# A minibinder against an alphaproteobacterial sulfite reductase

A methionine, set in a loop between a leucine and a glutamate, marks the site on sulfite reductase from Alphaproteobacteria that this 79-residue minibinder addressed. The site also takes in short strands, other loops and a helix bearing aromatic and arginine side chains. All structures and binding outcomes described here were computed, and none was measured.

Target sequence, possibly a single domain of the protein: MAKAFVTQIVSANDLMEGDVVYLTTAKTWSRDIDVASIADTPEQAETLLAIGEAQQEIIVGAYLIEIERLENGDLKPLHFREKYRLHGPSFDYLAQPIIPSNTSSGV

Starting binder: NRLIRLRRRLILATRFSISTEELKRDIEEIFNELGADVSEELSEIDEIEAEGGEEAYEKLFKLMDRIRKKGFKIIKLLQ

Structure prediction before any mutation:
């Protein structure tokens, strides 16, 4: 059974400082997830990923992450790993406990 | 450039790998190249893994952040 495409954005780390950054519509990088360029199809996701991967001189390890849009327009990562990257551990005190997987978790 | 390569390796190693064994080996190799001790942090990885439980992911994330920052500080001193 085919699954609906989950909205995605491109994340990476700044090469010089190591900060988590997100690809913007201007093909630049921001620490603010809410200005990230959004992919709503697999083809758009491939295009955004290629744009990020082409910028190895300023970022490291571009990859796609799944997000949801909140009612107020903000973007929220779906996976706890990406939430921790964005906000740090104290952000998720309202979330349910996370048990680390040592198998097929990806990233 | 060696220092740029070390920045890349450090970022990738501390970004949550699929295996704690691979993670520890990568981190140890990087810090050996930096000429700096990381054995205390590697032991903390073992402790967190052995303890497990609901807070393990959060503790690993904080520890990976500490390790990355430690390495970047050393790299900046070497440039």
């Amino acid at each position: 059974m085919a699954k609906a495409f989950v909205t995605q954005i491109v994340s990476a780390n700044d090469l010089m400082e190591g900060d988590v950054v997100y690809l913007t519509t201007a093909k630049t990088w921001s620490r603010d997830i809410d200005v990230a360029s959004i992919a709503d199809t697999p083809e758009q996701a491939e295009t955004l990923l290629a744009i990020g991967e082409a910028q190895q001189e300023i970022i490291v390890g571009a990859y796609l992450i799944e997000i949801e849009r909140l009612e107020n327009g903000d973007l929220k990562p779906l996976h706890f790993r990406e939430k921790y990257r964005l906000h740090g551990p104290s952000f998720d005190y309202l979330a349910q406990p996370i048990i680390p997987s040592n198998t097929s978790s990806g990233v | 450039n060696r220092l740029i390569r070390l920045r890349r390796r450090l970022i990738l190693a501390t970004r949550f790998s699929i295996s704690t064994e691979e993670l520890k080996r990568d981190i140890e190799e990087i810090f050996n190249e930096l000429g700096a001790d990381v054995s205390e942090e590697l032991s903390e990885i073992d402790e967190i893994e052995a303890e497990g439980g609901e807070e393990a992911y959060e503790k690993l994330f904080k520890l990976m952040d500490r390790i990355r920052k430690k390495g970047f500080k050393i790299i900046k001193l070497l440039q």

The binder used two helices. Helix 1 ran along target L15, M16 and V60 and reached toward Y63, R81 and R85, while helix 4 met target M16 to G18 in one place and Y84 and P89 in another. Each candidate carried one mutation and was compared with the baseline, the best design up to that point. Mutations always refer to binder positions.

## 1. F61Y

F61Y, in helix 4, left predicted binding essentially unchanged. The phenylalanine had packed against target Y84 and P89; the tyrosine, with its extra hydroxyl, lay against G88 and P89 in a shifted pose. Binder I4 lost target L15, binder F72 lost target M16, and the salt bridge from binder K76 to target E17 disappeared. The contacts did not explain why these losses cost so little. The starting design remained the baseline.

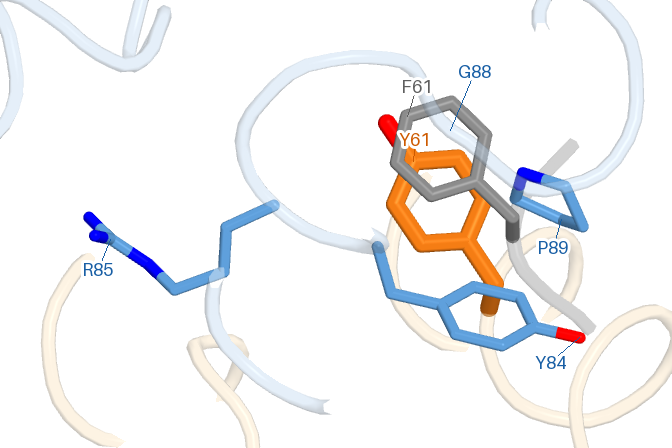
F61Y beside target Y84, R85, G88 and P89, with the old side chain in gray, the new one in orange and target residues in blue. The close-ups each come from a single predicted structure, whose polar contacts are dashed; a bond that most other predictions lack is treated as absent in the text.

## 2. R15W

R15W, in helix 1, made the modelled interaction much stronger. The arginine had hydrogen-bonded to target N13 and the backbone of V60 and G61, but it also sat close to the like charge of target R85. The tryptophan gave up those bonds, packed on R85 and made a backbone hydrogen bond to target R81. Binder F16 gained contacts with target G61 and Y63, and binder I4 with target M16.

Replacing a repulsive pair of positive charges with an aromatic ring, a good partner for arginine, probably outweighed the lost bonds. R15W was carried forward as the new baseline.

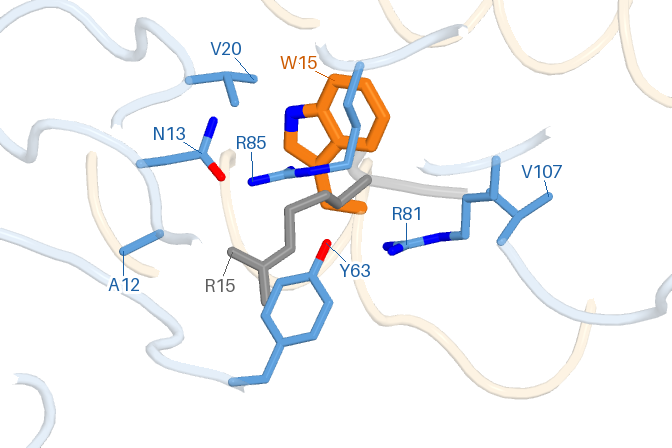
R15W among target N13, V20, Y63, R81 and R85.

## 3. I4V

With I4V, near the start of helix 1, predicted binding was reduced. Isoleucine had reached both L15 and M16 of the target, whereas valine, one carbon shorter, touched only L15, and the pose moved. The extra reach seemed to help cover this hydrophobic pair, and I4 stayed.

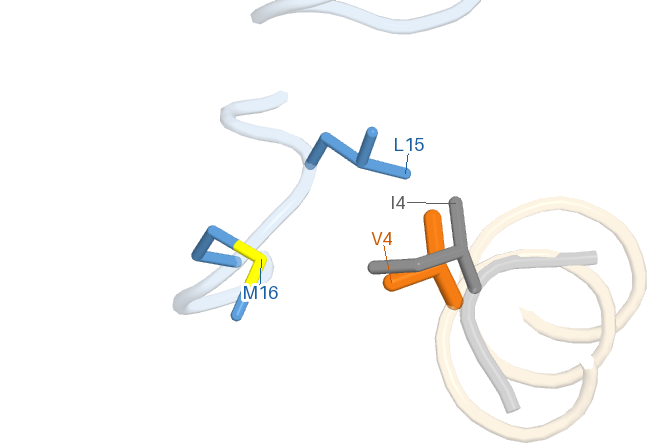
I4V next to target L15 and M16.

## 4. F16M

The F16M candidate underperformed in silico. In helix 1, the phenylalanine had rested on target G61 and Y63, and methionine kept only Y63. The pose shifted, bringing binder W15 onto target N13 and V20 but separating binder I4 from target M16 and binder R8 from target V60. A flexible chain was probably a poor substitute for a flat ring over the glycine. The baseline stood.

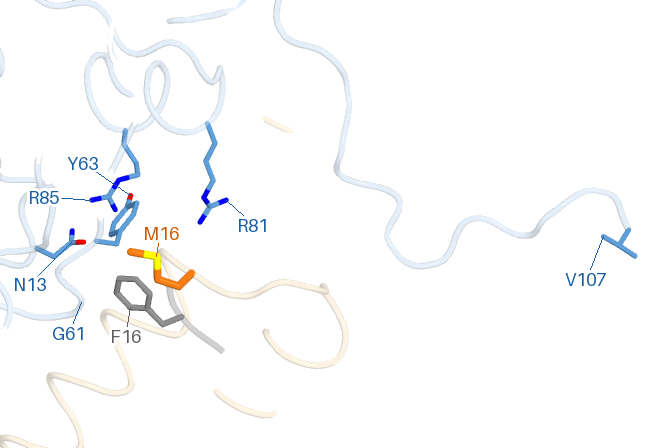
F16M with target N13, G61, Y63, R81 and R85.

## 5. F16Q

F16Q weakened the modelled interaction. Glutamine preserved the packing on target G61 and Y63 and added hydrogen bonds to target N13 and the G61 backbone. Binder W15 also gained contacts with target N13 and V20 and a hydrogen bond to the G18 backbone.

However, binder I4 lost target M16, and target E17 lost both its packing with binder F72 and its salt bridge with binder K76. The new hydrogen bonds, which must compete with water, apparently did not repay these losses and the removal of the ring. F16 was retained.

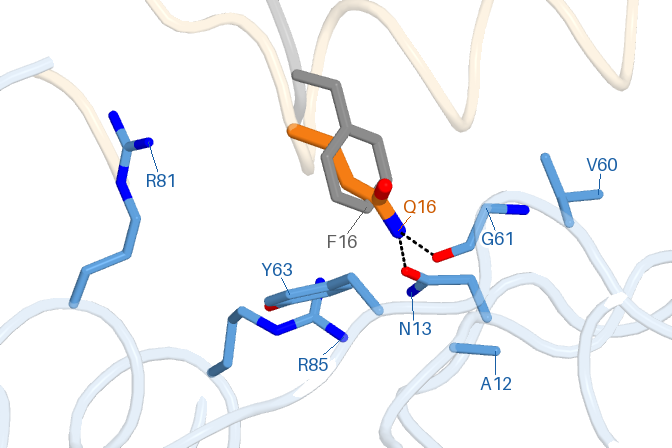
F16Q near target N13, V60, G61 and Y63.

## 6. R8L

Predicted binding fell sharply with R8L, in helix 1. The arginine had packed on target L15 and V60 while hydrogen-bonding to the backbone of target Q56. The leucine candidate could not be placed on the target with confidence, so its contacts were unknown. Leucine is hydrophobic but lacks arginine's length and hydrogen-bonding tip, which may explain the drop. The mutation was discarded.

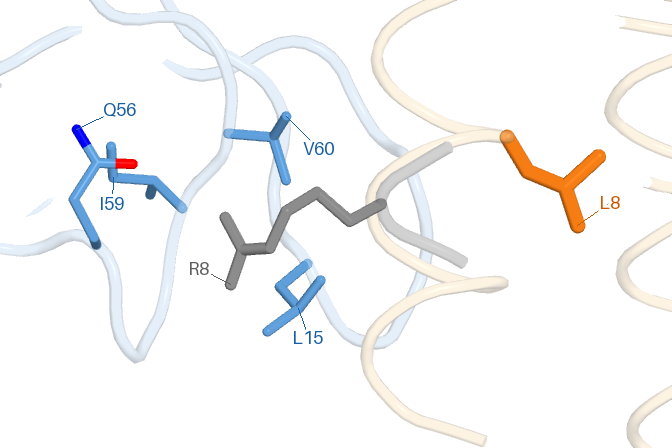
R8L, laid onto the earlier design's pose, with target L15, Q56, I59 and V60.

## 7. F61M

F61M performed about as well as the baseline in silico. In the design carrying W15, the phenylalanine packed on target R81 and Y84, and methionine held on to Y84 alone. Neither an aromatic ring nor the R81 contact appeared essential at this helix 4 position. With nothing gained, F61 stayed.

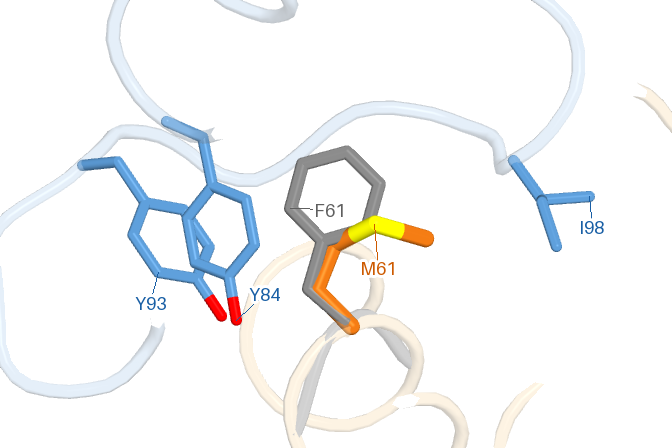
F61M, with the old binder laid onto the new pose, near target Y84, Y93 and I98.

## 8. F61I

F61I reduced predicted binding. Like methionine, isoleucine kept target Y84 and lost R81, but this time the pose shifted and binder F16 came away from target G61. Since tyrosine and methionine had been tolerated, the difficulty may have been isoleucine's branching close to the backbone, which makes it less adaptable in a helix. The baseline did not change.

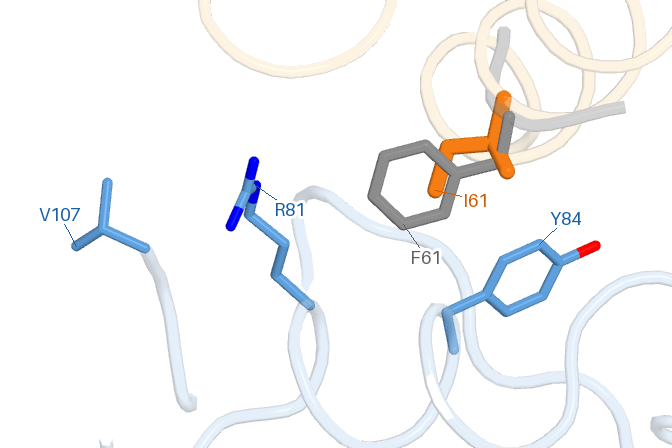
F61I alongside target R81, Y84 and V107.

## 9. R7Y

Under R7Y, the modelled interaction became far weaker. This helix 1 arginine had lain against target L15 and M16 and donated a hydrogen bond to the M16 backbone. No reliable pose emerged with tyrosine. Its rigid ring presumably could not combine packing and hydrogen bonding in the same geometry, and R7 was kept.

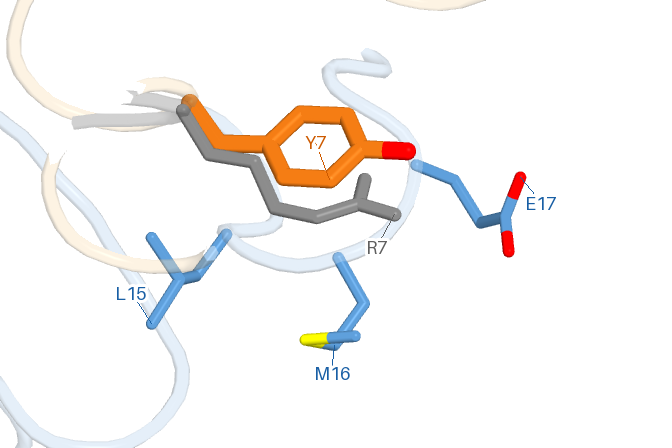
R7Y, laid onto the earlier design's pose, beside target L15, M16 and E17.

## 10. R7E

R7E underperformed by a wide margin in silico. Its placement was too uncertain to show what replaced the arginine's contacts with target L15 and M16. Glutamate is shorter, cannot donate a hydrogen bond to a backbone carbonyl when charged, and would bring negative charge near target E17. Any of these could have contributed. The candidate was set aside.

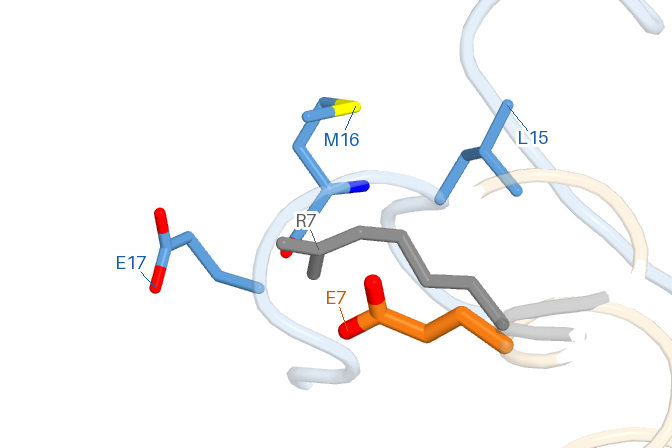
R7E, superposed on the earlier design's pose, with target L15, M16 and E17.

## 11. L12P

L12P greatly reduced predicted binding. The leucine had packed on target V60, and the proline candidate had no dependable pose. Proline lacks the backbone NH needed for helical hydrogen bonding, so it may have distorted helix 1 among its contact residues. The result therefore said little about the value of the leucine contact itself. L12 remained.

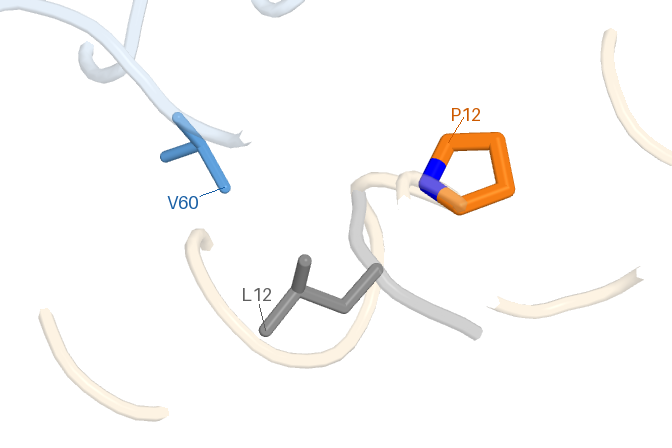
L12P opposite target V60.

## 12. I11E

The modelled interaction was much weaker with I11E. Isoleucine had packed from helix 1 onto target N13 and V60, and the glutamate version yielded no trustworthy complex. Pressing a carboxylate against a valine, near the acidic target residues D14 and E17, would probably be costly. The baseline kept I11.

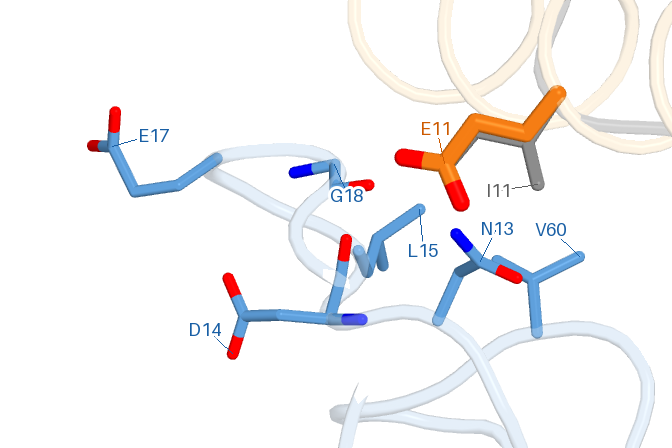
I11E, laid onto the earlier design's pose, among target N13, D14, L15, E17, G18 and V60.

## 13. K62E

K62E made no appreciable difference to predicted binding. The helix 4 lysine had packed on target P89, while glutamate only grazed target Y84 in a shifted pose. Tolerance of a charge reversal suggested that this position contributed little. The mutation was not carried forward.

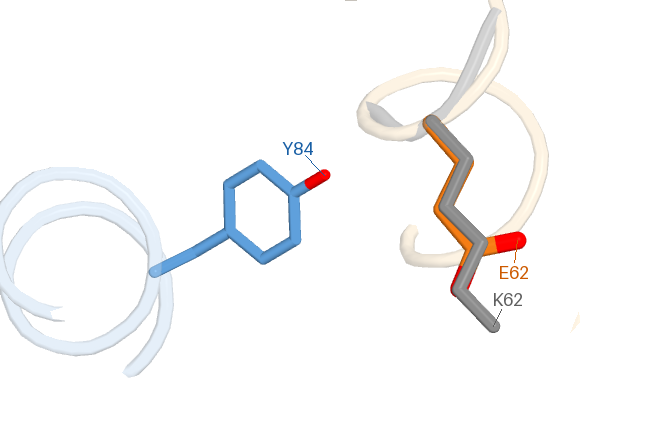
K62E, with the old binder laid onto the new pose, near target Y84.

## 14. F16I

With F16I, the candidate underperformed in silico. The phenylalanine's packing on target G61 and Y63 gave way to glancing contacts with G61 and R81. As the pose moved, binder W15 picked up target N13 and V20 and binder Y57 picked up target Y84, but binder I4 lost target M16. Hydrophobicity without the ring's shape again seemed insufficient, and the baseline held.

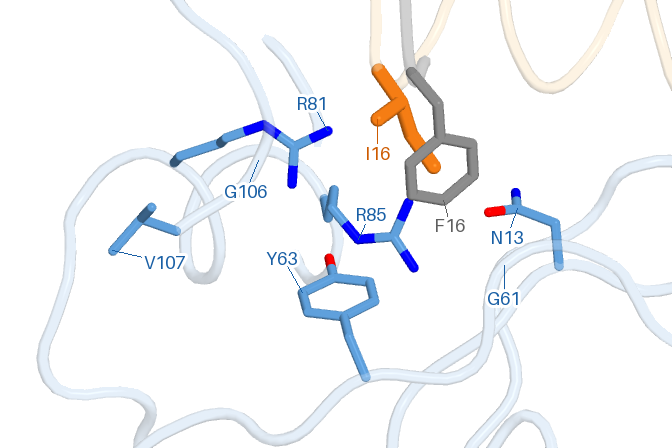
F16I surrounded by target N13, G61, Y63, R81 and R85.

## 15. R7M

R7M lowered predicted binding substantially. Methionine still packed on target M16, but the arginine's contact with L15 and its hydrogen bond to the M16 backbone were gone. Binder I4 also lost target M16 and binder F16 lost target G61; a new hydrogen bond from binder E58 to target Y93 did not compensate.

Together with the tyrosine and glutamate results, this suggested that position 7 needed both arginine's long chain and its positively charged, hydrogen-bonding tip. R7 stayed.

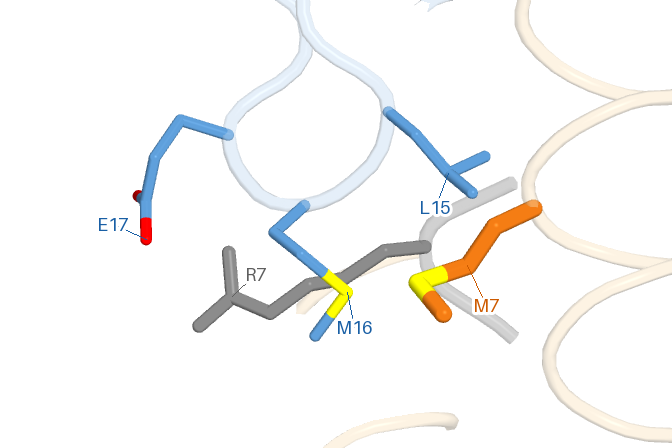
R7M against target L15, M16 and E17.

## 16. F16W

F16W gave a weaker modelled interaction. The larger ring kept target Y63 and reached R81 and V107, but it left G61, and the pose shifted. With methionine, glutamine and isoleucine also falling short, the likeliest reading was that phenylalanine's particular size and flat shape suited the surface at G61 and Y63. The mutation was dropped.

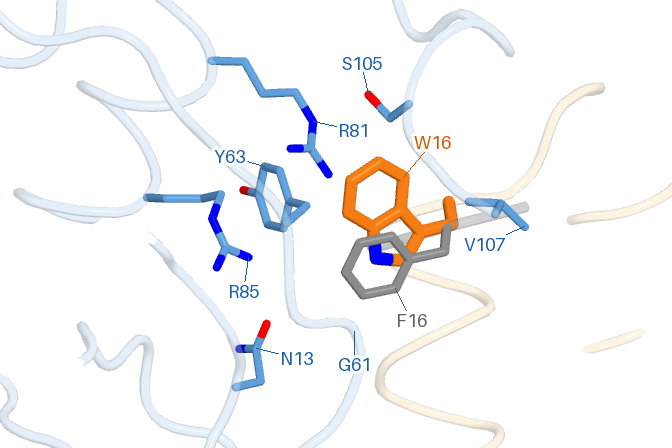
F16W with target G61, Y63, R81 and V107.

## 17. F72Y

With F72Y, in helix 4, predicted binding was improved. Phenylalanine had packed on target E17 and G18. Tyrosine kept both contacts, added packing on target M16 and formed a hydrogen bond to the backbone of target L15. The benefit plausibly came from adding a polar anchor without giving up the ring. F72Y joined R15W in the new baseline.

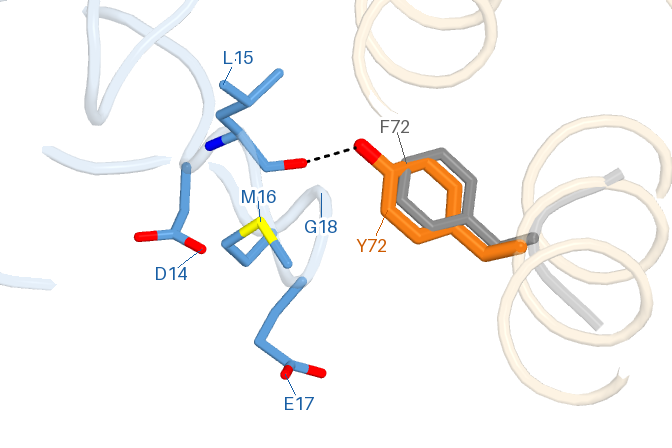
F72Y along target D14, L15, M16, E17 and G18.

## 18. Y57E

Y57E, in helix 4, outperformed the baseline in silico. Both tyrosine and glutamate packed on target F80, although the pose shifted. The contacts did not account for the gain. A negative charge might suit the neighborhood of target R81, but no salt bridge was seen. The mutation was kept.

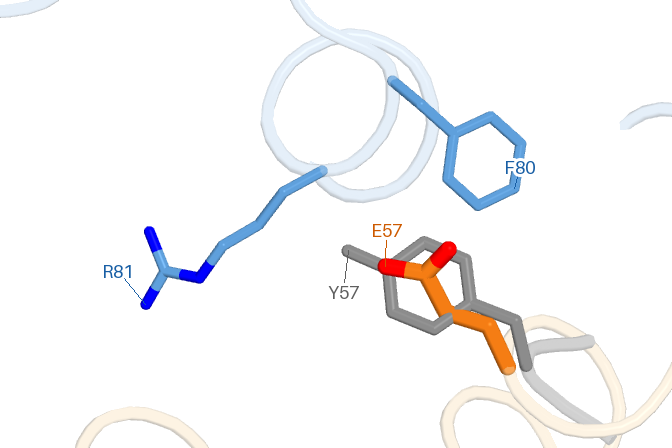
Y57E near target F80 and R81.

## The final design

The best design overall combined R15W, F72Y and Y57E. Its predicted binding was far better than that of the starting design, and its interface was modelled with confidence.

Final binder: NRLIRLRRRLILATWFSISTEELKRDIEEIFNELGADVSEELSEIDEIEAEGGEEAEEKLFKLMDRIRKKGYKIIKLLQ

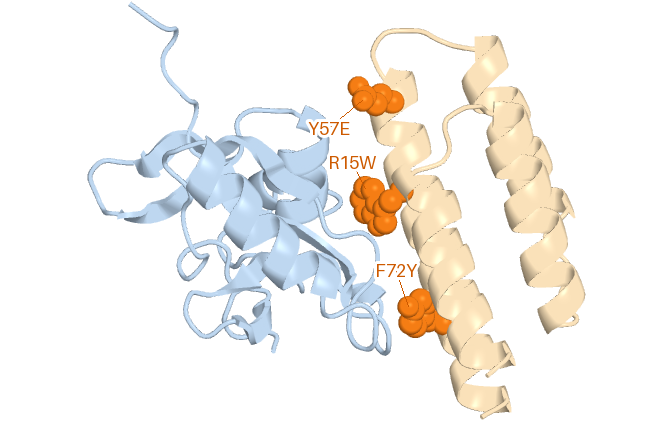
The whole final complex, with the target in pale blue, the binder in pale orange and the side chains that differ from the start as orange spheres.

## What the predictions favored

Helix 1 carried much of the modelled interface. The predictions favored arginines at binder positions 7 and 8, packing along target L15, M16 and V60 while hydrogen-bonding to the backbone of M16 and Q56. Hydrophobic I4, I11 and L12 covered the same stretch. Position 15 did best with tryptophan against target R85, and position 16 with phenylalanine on target G61 and Y63.

In helix 4, the predictions favored tyrosine at position 72, bonded to the target L15 backbone, and, for unclear reasons, glutamate at 57. Position 61 accepted phenylalanine, tyrosine or methionine, and position 62 either charge. Binder K76 formed a salt bridge with target E17 but was never varied.

The results argued against a positive charge at binder position 15, replacing R7, R8 or F16, shortening I4, an acid at 11, proline at 12 and isoleucine at 61. Extra hydrogen bonds were no guarantee of better predicted binding when other contacts were lost along the way.